Fitting an antibody to the charged surface of a Helicobacter protein

A surface crowded with charges poses a chemical problem: its side chains are already well served by water, and a binder must replace whatever water it displaces. The site considered here, on the COP-associated protein from Helicobacter, combines an acidic helix, a lysine-bearing helix and neighboring loops. The binder was an antibody Fv. All structures and binding effects described here were computed rather than measured.

Target sequence: MKIDIPVKGMTCQHCVDKIEKFVGELEGVSYIGVDLDKQSVQVEFSAPASAEAIEEAILDAGYELG

Starting antibody: VH: QVQLVQSGAEVKKPGASVKVSCKASGYTFTGTRMNWVRQAPGQGLEWIGVISPKTGKTWLDQKFKDRVTITVDKSTSTAYMELSSLRSEDTAVYYCARFAGPASPESYWGQGTLVTVSS VL: EIVLTQSPATLSLSPGERATLSCRASESLNFGVDSEFNWFQQKPGQPPKLLIHAASNLASGVPSRFSGSGSGTDFTLTISSLEPEDFAVYFCQQSKTRFKTFGGGTKVEIK

Backbone model:
């Protein structure tokens, strides 16, 4: 499954590292692509991961959903 | 501009319930979490819990898990915190708050709602 | 659960003096080079106001006499020269988890 999540306030590589750590800890996530120019996070995943769990991980990292 | 506007003060008897509202404006309500914090007179800040308005998922401090229900109404951009089985030690100012993060270095708090529990 | 311990509980000083407030965390608050740690100011009858985020970054509109330092488990708030409006209660907060724990507070009061 693939999802493209708008995320506000990503300004540097540190943002990429934090999002990759929090989202990457979810079981079933296979790809994370942070696009600083588009302010979005692309995620490829399978069960047990879900779109909701990925969004909660982004919120846990301290970012806003767009 | 971001605003959090809470419901008015409440006076309750022990054993009753109270439901405090927090109306949000000036941002995307479903894009951030909403926290609830209380402060008893002359005391420190006590974090109660948080809700993700998009999903309705909540996380509560263990102290409150059996007595607090946090909800939202997405159509009115309003969060609610209900505290049941009130005791005198629940007398406090209750705040809703949106905390700062890397994306937004600002913290926004409601004006507070005084809940007084007296016999 | 992450516990924050603030000291001292009360700091009695005069305008113009330097204030130094401490907060210790029960576990490291680091993420890379940053700390998931904030300072708030609260005046009577008002909600808390953010002063410092990420241990050392001043929030918008906060005067330069405020500074934050520290990492890991030990954090310090410094007010270089107290102004009358700085006599208030100060709380530290950890932001490492979704369970946003606060310290017990330090009251800065006029001597």
């Amino acid at each position: 499954m693939k999802i493209d999540i708008p995320v506000k306030g990503m300004t540097c590589q540190h943002c990429v590292d934090k999002i990759e750590k929090f989202v990457g800890e979810l079981e079933g996530v296979s790809y994370i692509g942070v696009d600083l120019d588009k302010q979005s996070v692309q995620v490829e995943f399978s069960a047990p991961a879900s779109a909701e769990a990925i969004e909660e991980a982004i919120l846990d990292a301290g970012y806003e959903l767009g | 501009q971001v605003q959090l506007v809470q419901s008015g003060a409440e006076v309750k008897k022990p054993g009753a319930s109270v439901k405090v509202s927090c109306k949000a404006s000036g941002y995307t309500f479903t894009g951030t979490r909403m926290n609830w914090v209380r402060q008893a007179p002359g005391q420190g800040l006590e974090w109660i819990g948080v809700i993700s308005p998009k999903t309705g998922k909540t996380w509560l401090d263990q102290k409150f898990k059996d007595r607090v229900t946090i909800t939202v109404d997405k159509s009115t951009s309003t969060a609610y915190m209900e505290l049941s089985s009130l005791r005198s030690e629940d007398t406090a100012v209750y705040y809703c708050a949106r905390f700062a993060g890397p994306a937004s270095p600002e913290s926004y708090w409601g004006q507070g709602t005084l809940v007084t529990v007296s016999s | 659960e992450i516990v924050l311990t603030q000291s001292p509980a009360t700091l009695s000083l005069s305008p113009g003096e330097r204030a130094t407030l401490s907060c210790r965390a029960s576990e490291s608050l680091n993420f890379g080079v940053d700390s998931e740690f904030n300072w708030f100011q609260q005046k009577p009858g008002q909600p808390p106001k953010l002063l410092i985020h990420a241990a050392s970054n001043l929030a918008s509109g906060v005067p330069s006499r405020f500074s934050g330092s520290g990492s890991g488990t030990d954090f310090t708030l410094t007010i270089s020269s107290l102004e009358p409006e700085d006599f208030a209660v100060y709380f530290c907060q950890q932001s490492k988890t979704r369970f946003k724990t606060f310290g017990g507070g330090t009251k800065v009061e006029i001597k």

Numbering runs sequentially along each chain. The prefixes H: and L: mark the antibody's heavy and light chains, and unprefixed residues belong to the target. Each mutant was made from and compared with the template, the best design up to that point.

The first mutant was H:T28Y+H:R33N, in CDR-H1. H:T28 only grazed K8, whereas H:R33 formed salt bridges with E56 and D60, hydrogen-bonded to the E56 backbone and lay against L59. Predicted binding deteriorated sharply. The complex could not be modelled reliably. Asparagine may have been too short to cover this patch, though the replacements were not separated.

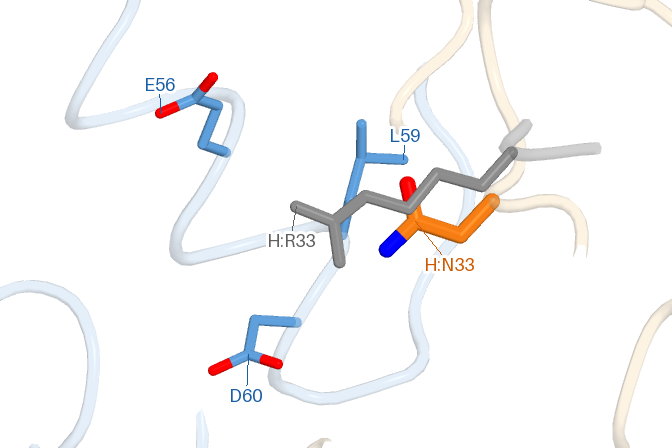
H:R33N beside E56, L59 and D60, with the old side chain in gray, the new one in orange and target residues in blue. In every panel, a dashed line is a polar contact in that particular model; the text counts only contacts that most of the models share.

H:T32I+H:R33L+H:G101N changed the same arginine, a threonine resting against E64, and a CDR-H3 glycine at the edge of G62. The combination was predicted to hinder binding. No dependable structure emerged, but leucine can offer the nearby carboxylates neither charge nor a hydrogen bond, which may have mattered.

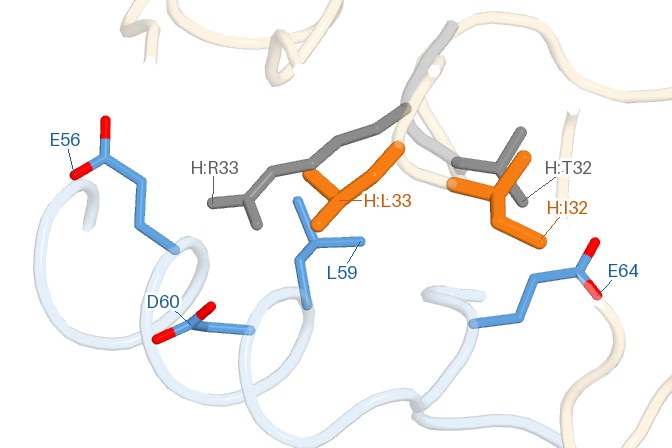
H:R33L and H:T32I with E56, L59, D60 and E64.

H:R33Y+H:M34L+H:G101N again replaced the arginine and glycine, along with a methionine that had no lasting target contact. The computed effect on binding was favorable, and this mutant became the template. H:Y33 lay against L59 and D60 and hydrogen-bonded to D60, H:N101 hydrogen-bonded to E64, and H:L34 stayed out of contact. E56 lost its hydrogen bonds with H:S52 and H:T55 but gained a salt bridge with H:K57. Tyrosine plausibly suited a spot that is both greasy and acidic, although the credit belongs to the set.

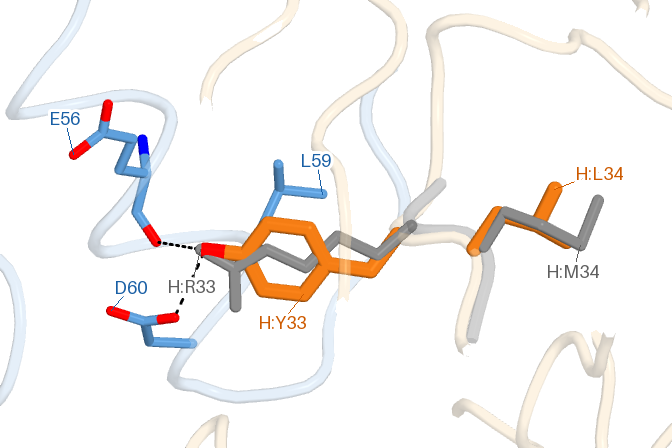
H:R33Y and H:M34L near E56, L59 and D60.

L:F31Y added a hydroxyl to a CDR-L1 ring that touched H14, K18 and K21. Modelled binding weakened. The tyrosine hydrogen-bonded to the backbone of D17 and K18 but left H14, while the H:N101 bond to E64 and the H:A103 contact with K8 disappeared. The local gain may have shifted the antibody at a cost elsewhere.

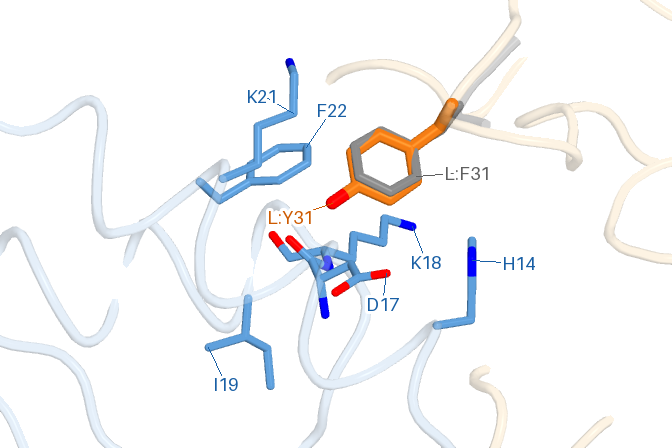
L:F31Y among H14, D17, K18, K21 and F22.

L:R98H replaced the CDR-L3 arginine that formed a salt bridge with D60. This was predicted to hinder binding severely. No trustworthy placement of the antibody was found. Histidine, shorter and mostly uncharged, probably could not sustain the bridge.

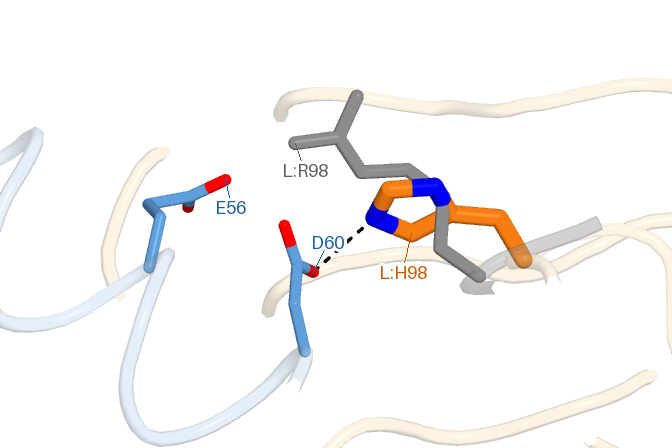
L:R98H near E56 and D60.

H:Y33N+H:S104K changed the tyrosine lying on L59 and D60 and a CDR-H3 serine that brushed E64. The computed effect was strongly unfavorable, with the binding geometry left uncertain. Any attraction between lysine and E64 apparently fell short of offsetting the lost ring, though the lysine could itself have been disruptive.

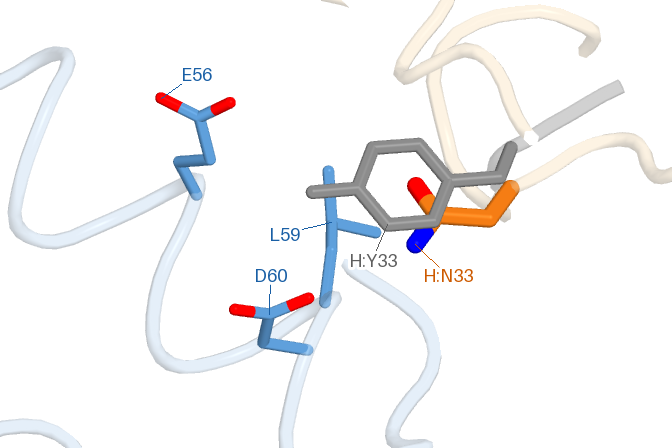
H:Y33N with E56, L59 and D60.

H:P102A+H:A103L+L:F31W altered CDR-H3 residues touching Y63 and K8, respectively, and the light-chain ring on H14, K18 and K21. Predicted binding deteriorated. H:A102 made no lasting contact, and H:L103 met Y63 instead of K8. The tryptophan spread over D17, K18, K21 and F22 but left H14, which also lost its hydrogen bond with L:D34. As with tyrosine, a larger ring may have displaced its neighbors, but its share of the loss is unknown.

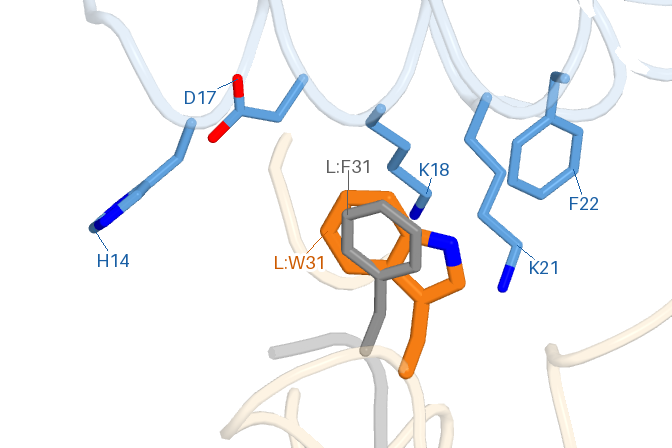
L:F31W among H14, D17, K18, K21 and F22.

H:Y33L+H:N101D replaced the residues hydrogen-bonded to D60 and E64. The pair was predicted to hinder binding greatly, and the model settled on no reliable arrangement. Neither new side chain normally donates a hydrogen bond, and the aspartate would probably repel E64.

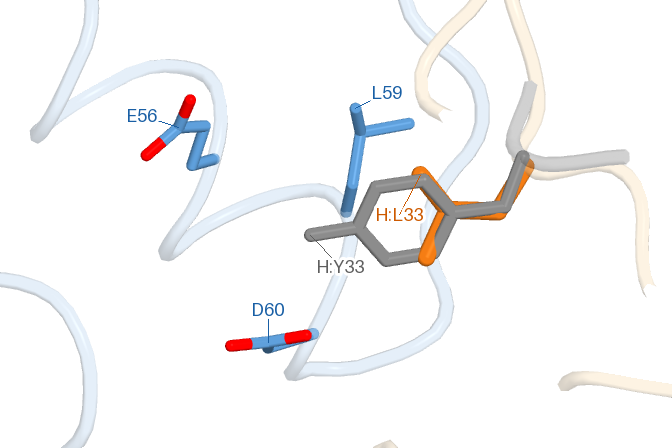
H:Y33L beside E56, L59 and D60.

H:G31D+H:N101D changed a CDR-H1 glycine whose backbone hydrogen-bonded to that of L65, together with the asparagine bonded to E64. The modelled effect was markedly unfavorable. The structure was too uncertain to interpret, but adding negative charge near E64 is a likely cause, and the glycine's position may also have lacked room for a side chain.

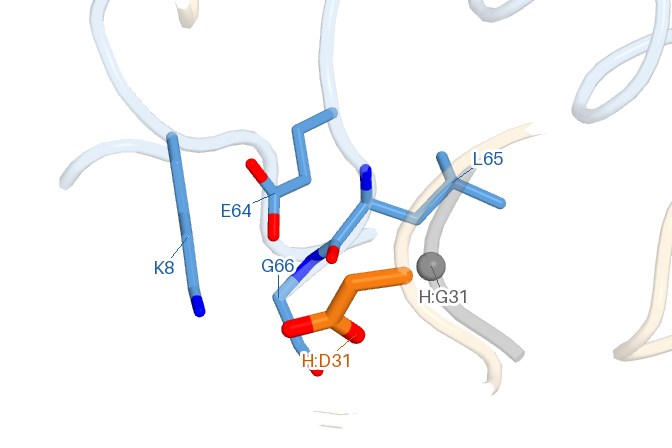
H:G31D, overlaid on the template's pose, near K8, E64, L65 and G66.

H:K57Y replaced a CDR-H2 lysine that lay along E56 and formed a salt bridge with it. Predicted binding fell steeply, and no credible complex was obtained. The positive charge was probably needed here, especially with the arginine at H:33 gone.

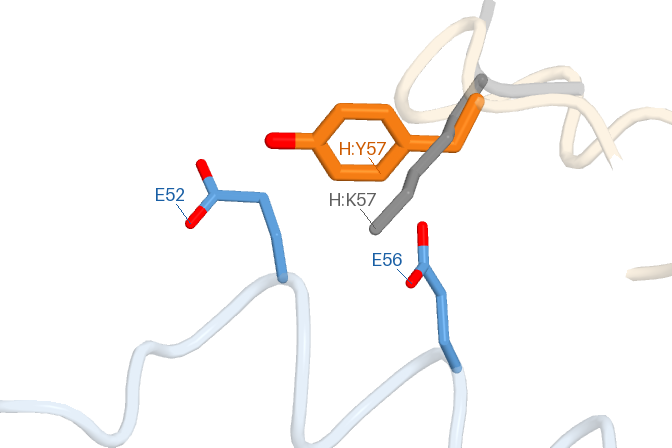
H:K57Y near E52 and E56.

H:S52F enlarged a CDR-H2 serine that by now only skimmed L59. The replacement was predicted to help binding and was carried into the template. The ring nestled against E55, E56, L59 and L65, although L:F31 and L:D34 lost their contacts with H14. Covering the leucines and the carbon stems of the glutamates likely outweighed that loss.

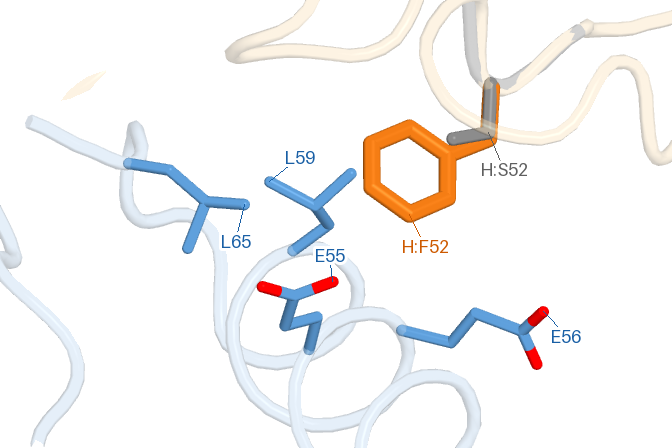
H:S52F with E55, E56, L59 and L65.

H:Y33L+H:A103G changed the tyrosine on L59 and D60 and the alanine against K8. The computed effect was heavily unfavorable. Leucine kept L59 but lost D60. H:G103 made a backbone hydrogen bond with G62, and H:S104 took over from H:N101 in bonding to E64. These new loop contacts seemingly could not compensate for releasing D60, though neither replacement was tested alone.

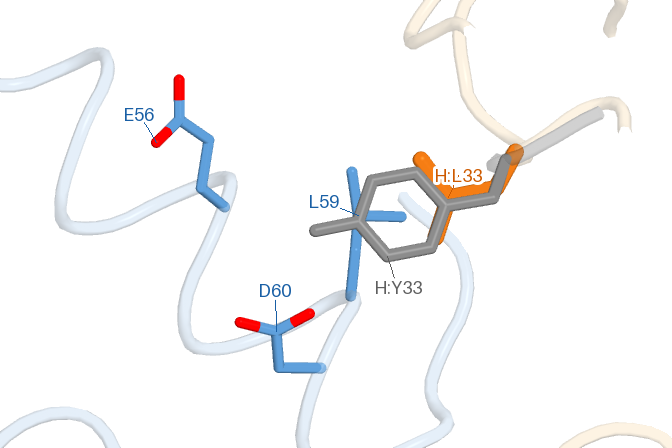
H:Y33L next to E56, L59 and D60.

H:N101D+L:F31Y+L:E36Y replaced the asparagine bonded to E64, the ring then touching K18 and K21, and a CDR-L1 glutamate salt-bridged to K18. Modelled binding deteriorated greatly. H:D101 touched G62 but lost the bond to E64, and L:Y31 moved toward K21 and F22. L:Y36 hydrogen-bonded to K18 and the A61 backbone, while L:D34 picked up the salt bridge with K18. Aspartate near E64 was again a suspect, as was L:F31Y, already unfavorable alone.

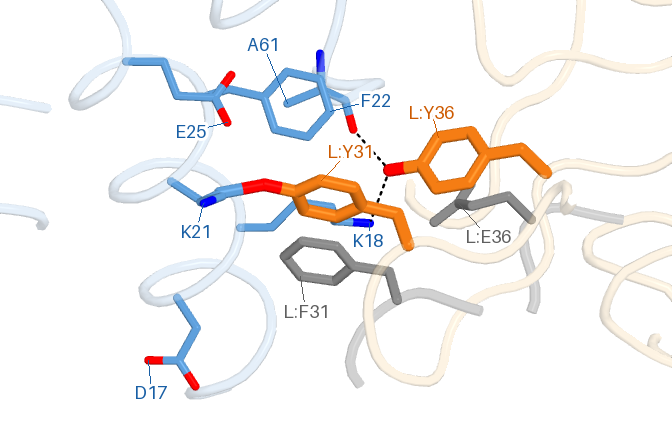
L:F31Y and L:E36Y around K18, K21, F22 and A61.

H:G31V+H:Y33F+L:R98H altered the glycine paired with the L65 backbone and the tyrosine and arginine holding D60. This set was predicted to hinder binding badly, leaving no convincing pose. L:R98H alone had been very costly in an earlier template, so the result says little about the valine or the missing hydroxyl.

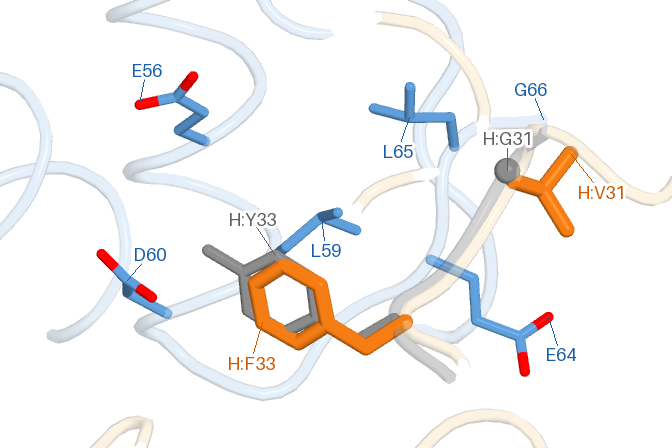
H:Y33F and H:G31V near L59, D60, E64 and L65.

H:P102N+L:E36D changed a proline then touching G9 and Y63 and shortened the glutamate paired with K18. The computed effect was favorable, and both replacements were kept. H:N102 hydrogen-bonded to Y63 and to the backbone of A61, and its own backbone bonded to that of G62. L:D36 preserved the K18 salt bridge, and L:D34 regained H14. Unlike proline, asparagine has hydrogen-bond donors in both backbone and side chain, which may explain the gain, although the aspartate could also have contributed.

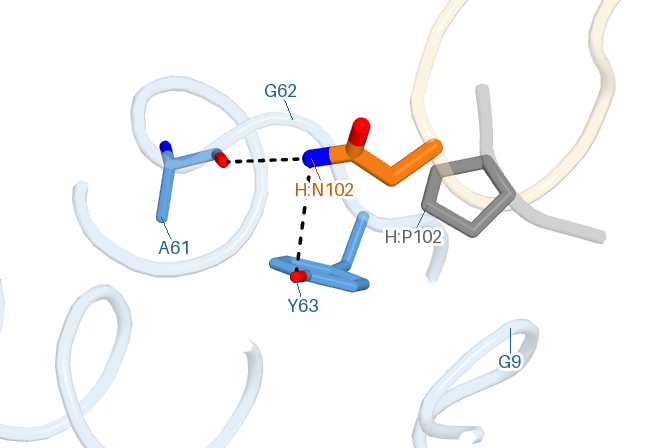
H:P102N with G9, A61, G62 and Y63.

This last template was the best design overall, with a confidently modelled interface and predicted binding far better than at the start. It carried H:R33Y+H:M34L+H:S52F+H:G101N+H:P102N+L:E36D.

Final antibody: VH: QVQLVQSGAEVKKPGASVKVSCKASGYTFTGTYLNWVRQAPGQGLEWIGVIFPKTGKTWLDQKFKDRVTITVDKSTSTAYMELSSLRSEDTAVYYCARFANNASPESYWGQGTLVTVSS VL: EIVLTQSPATLSLSPGERATLSCRASESLNFGVDSDFNWFQQKPGQPPKLLIHAASNLASGVPSRFSGSGSGTDFTLTISSLEPEDFAVYFCQQSKTRFKTFGGGTKVEIK

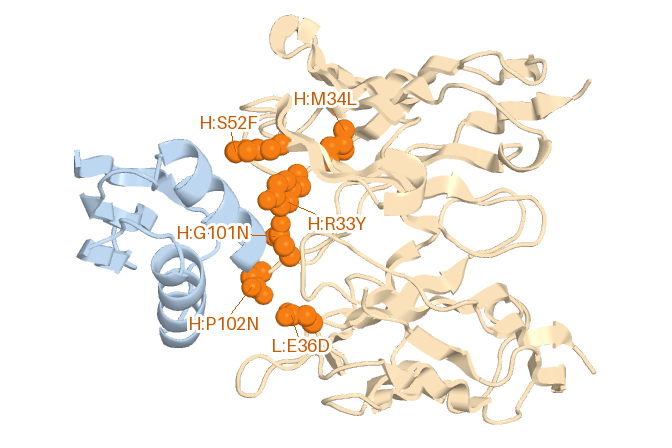
The final complex, with the target in pale blue, the antibody in pale orange and side chains that differ from the start as orange spheres.

For this target, the predictions favor positive charges facing the acidic helix and aromatic rings covering its nonpolar parts. The clearest evidence, from single replacements, supports lysine at H:57 for E56, arginine at L:98 for D60, phenylalanine at H:52 against L59 and L65, and phenylalanine over tyrosine at L:31. Combined replacements point to tyrosine at H:33, serving both L59 and D60, and to asparagines at H:101 and H:102 for the loop from A61 to E64. The final model also paired H:K54 with E55, H:R98 with E64, a short acid at L:36 with K18, and the H:G31 backbone with L65.

The predictions argue against removing the charges at H:57 and L:98 or enlarging the ring at L:31 and, less directly, against asparagine or leucine at H:33 and added acids near E64. A new hydrogen bond is worth having only when the rest of the interface can afford it.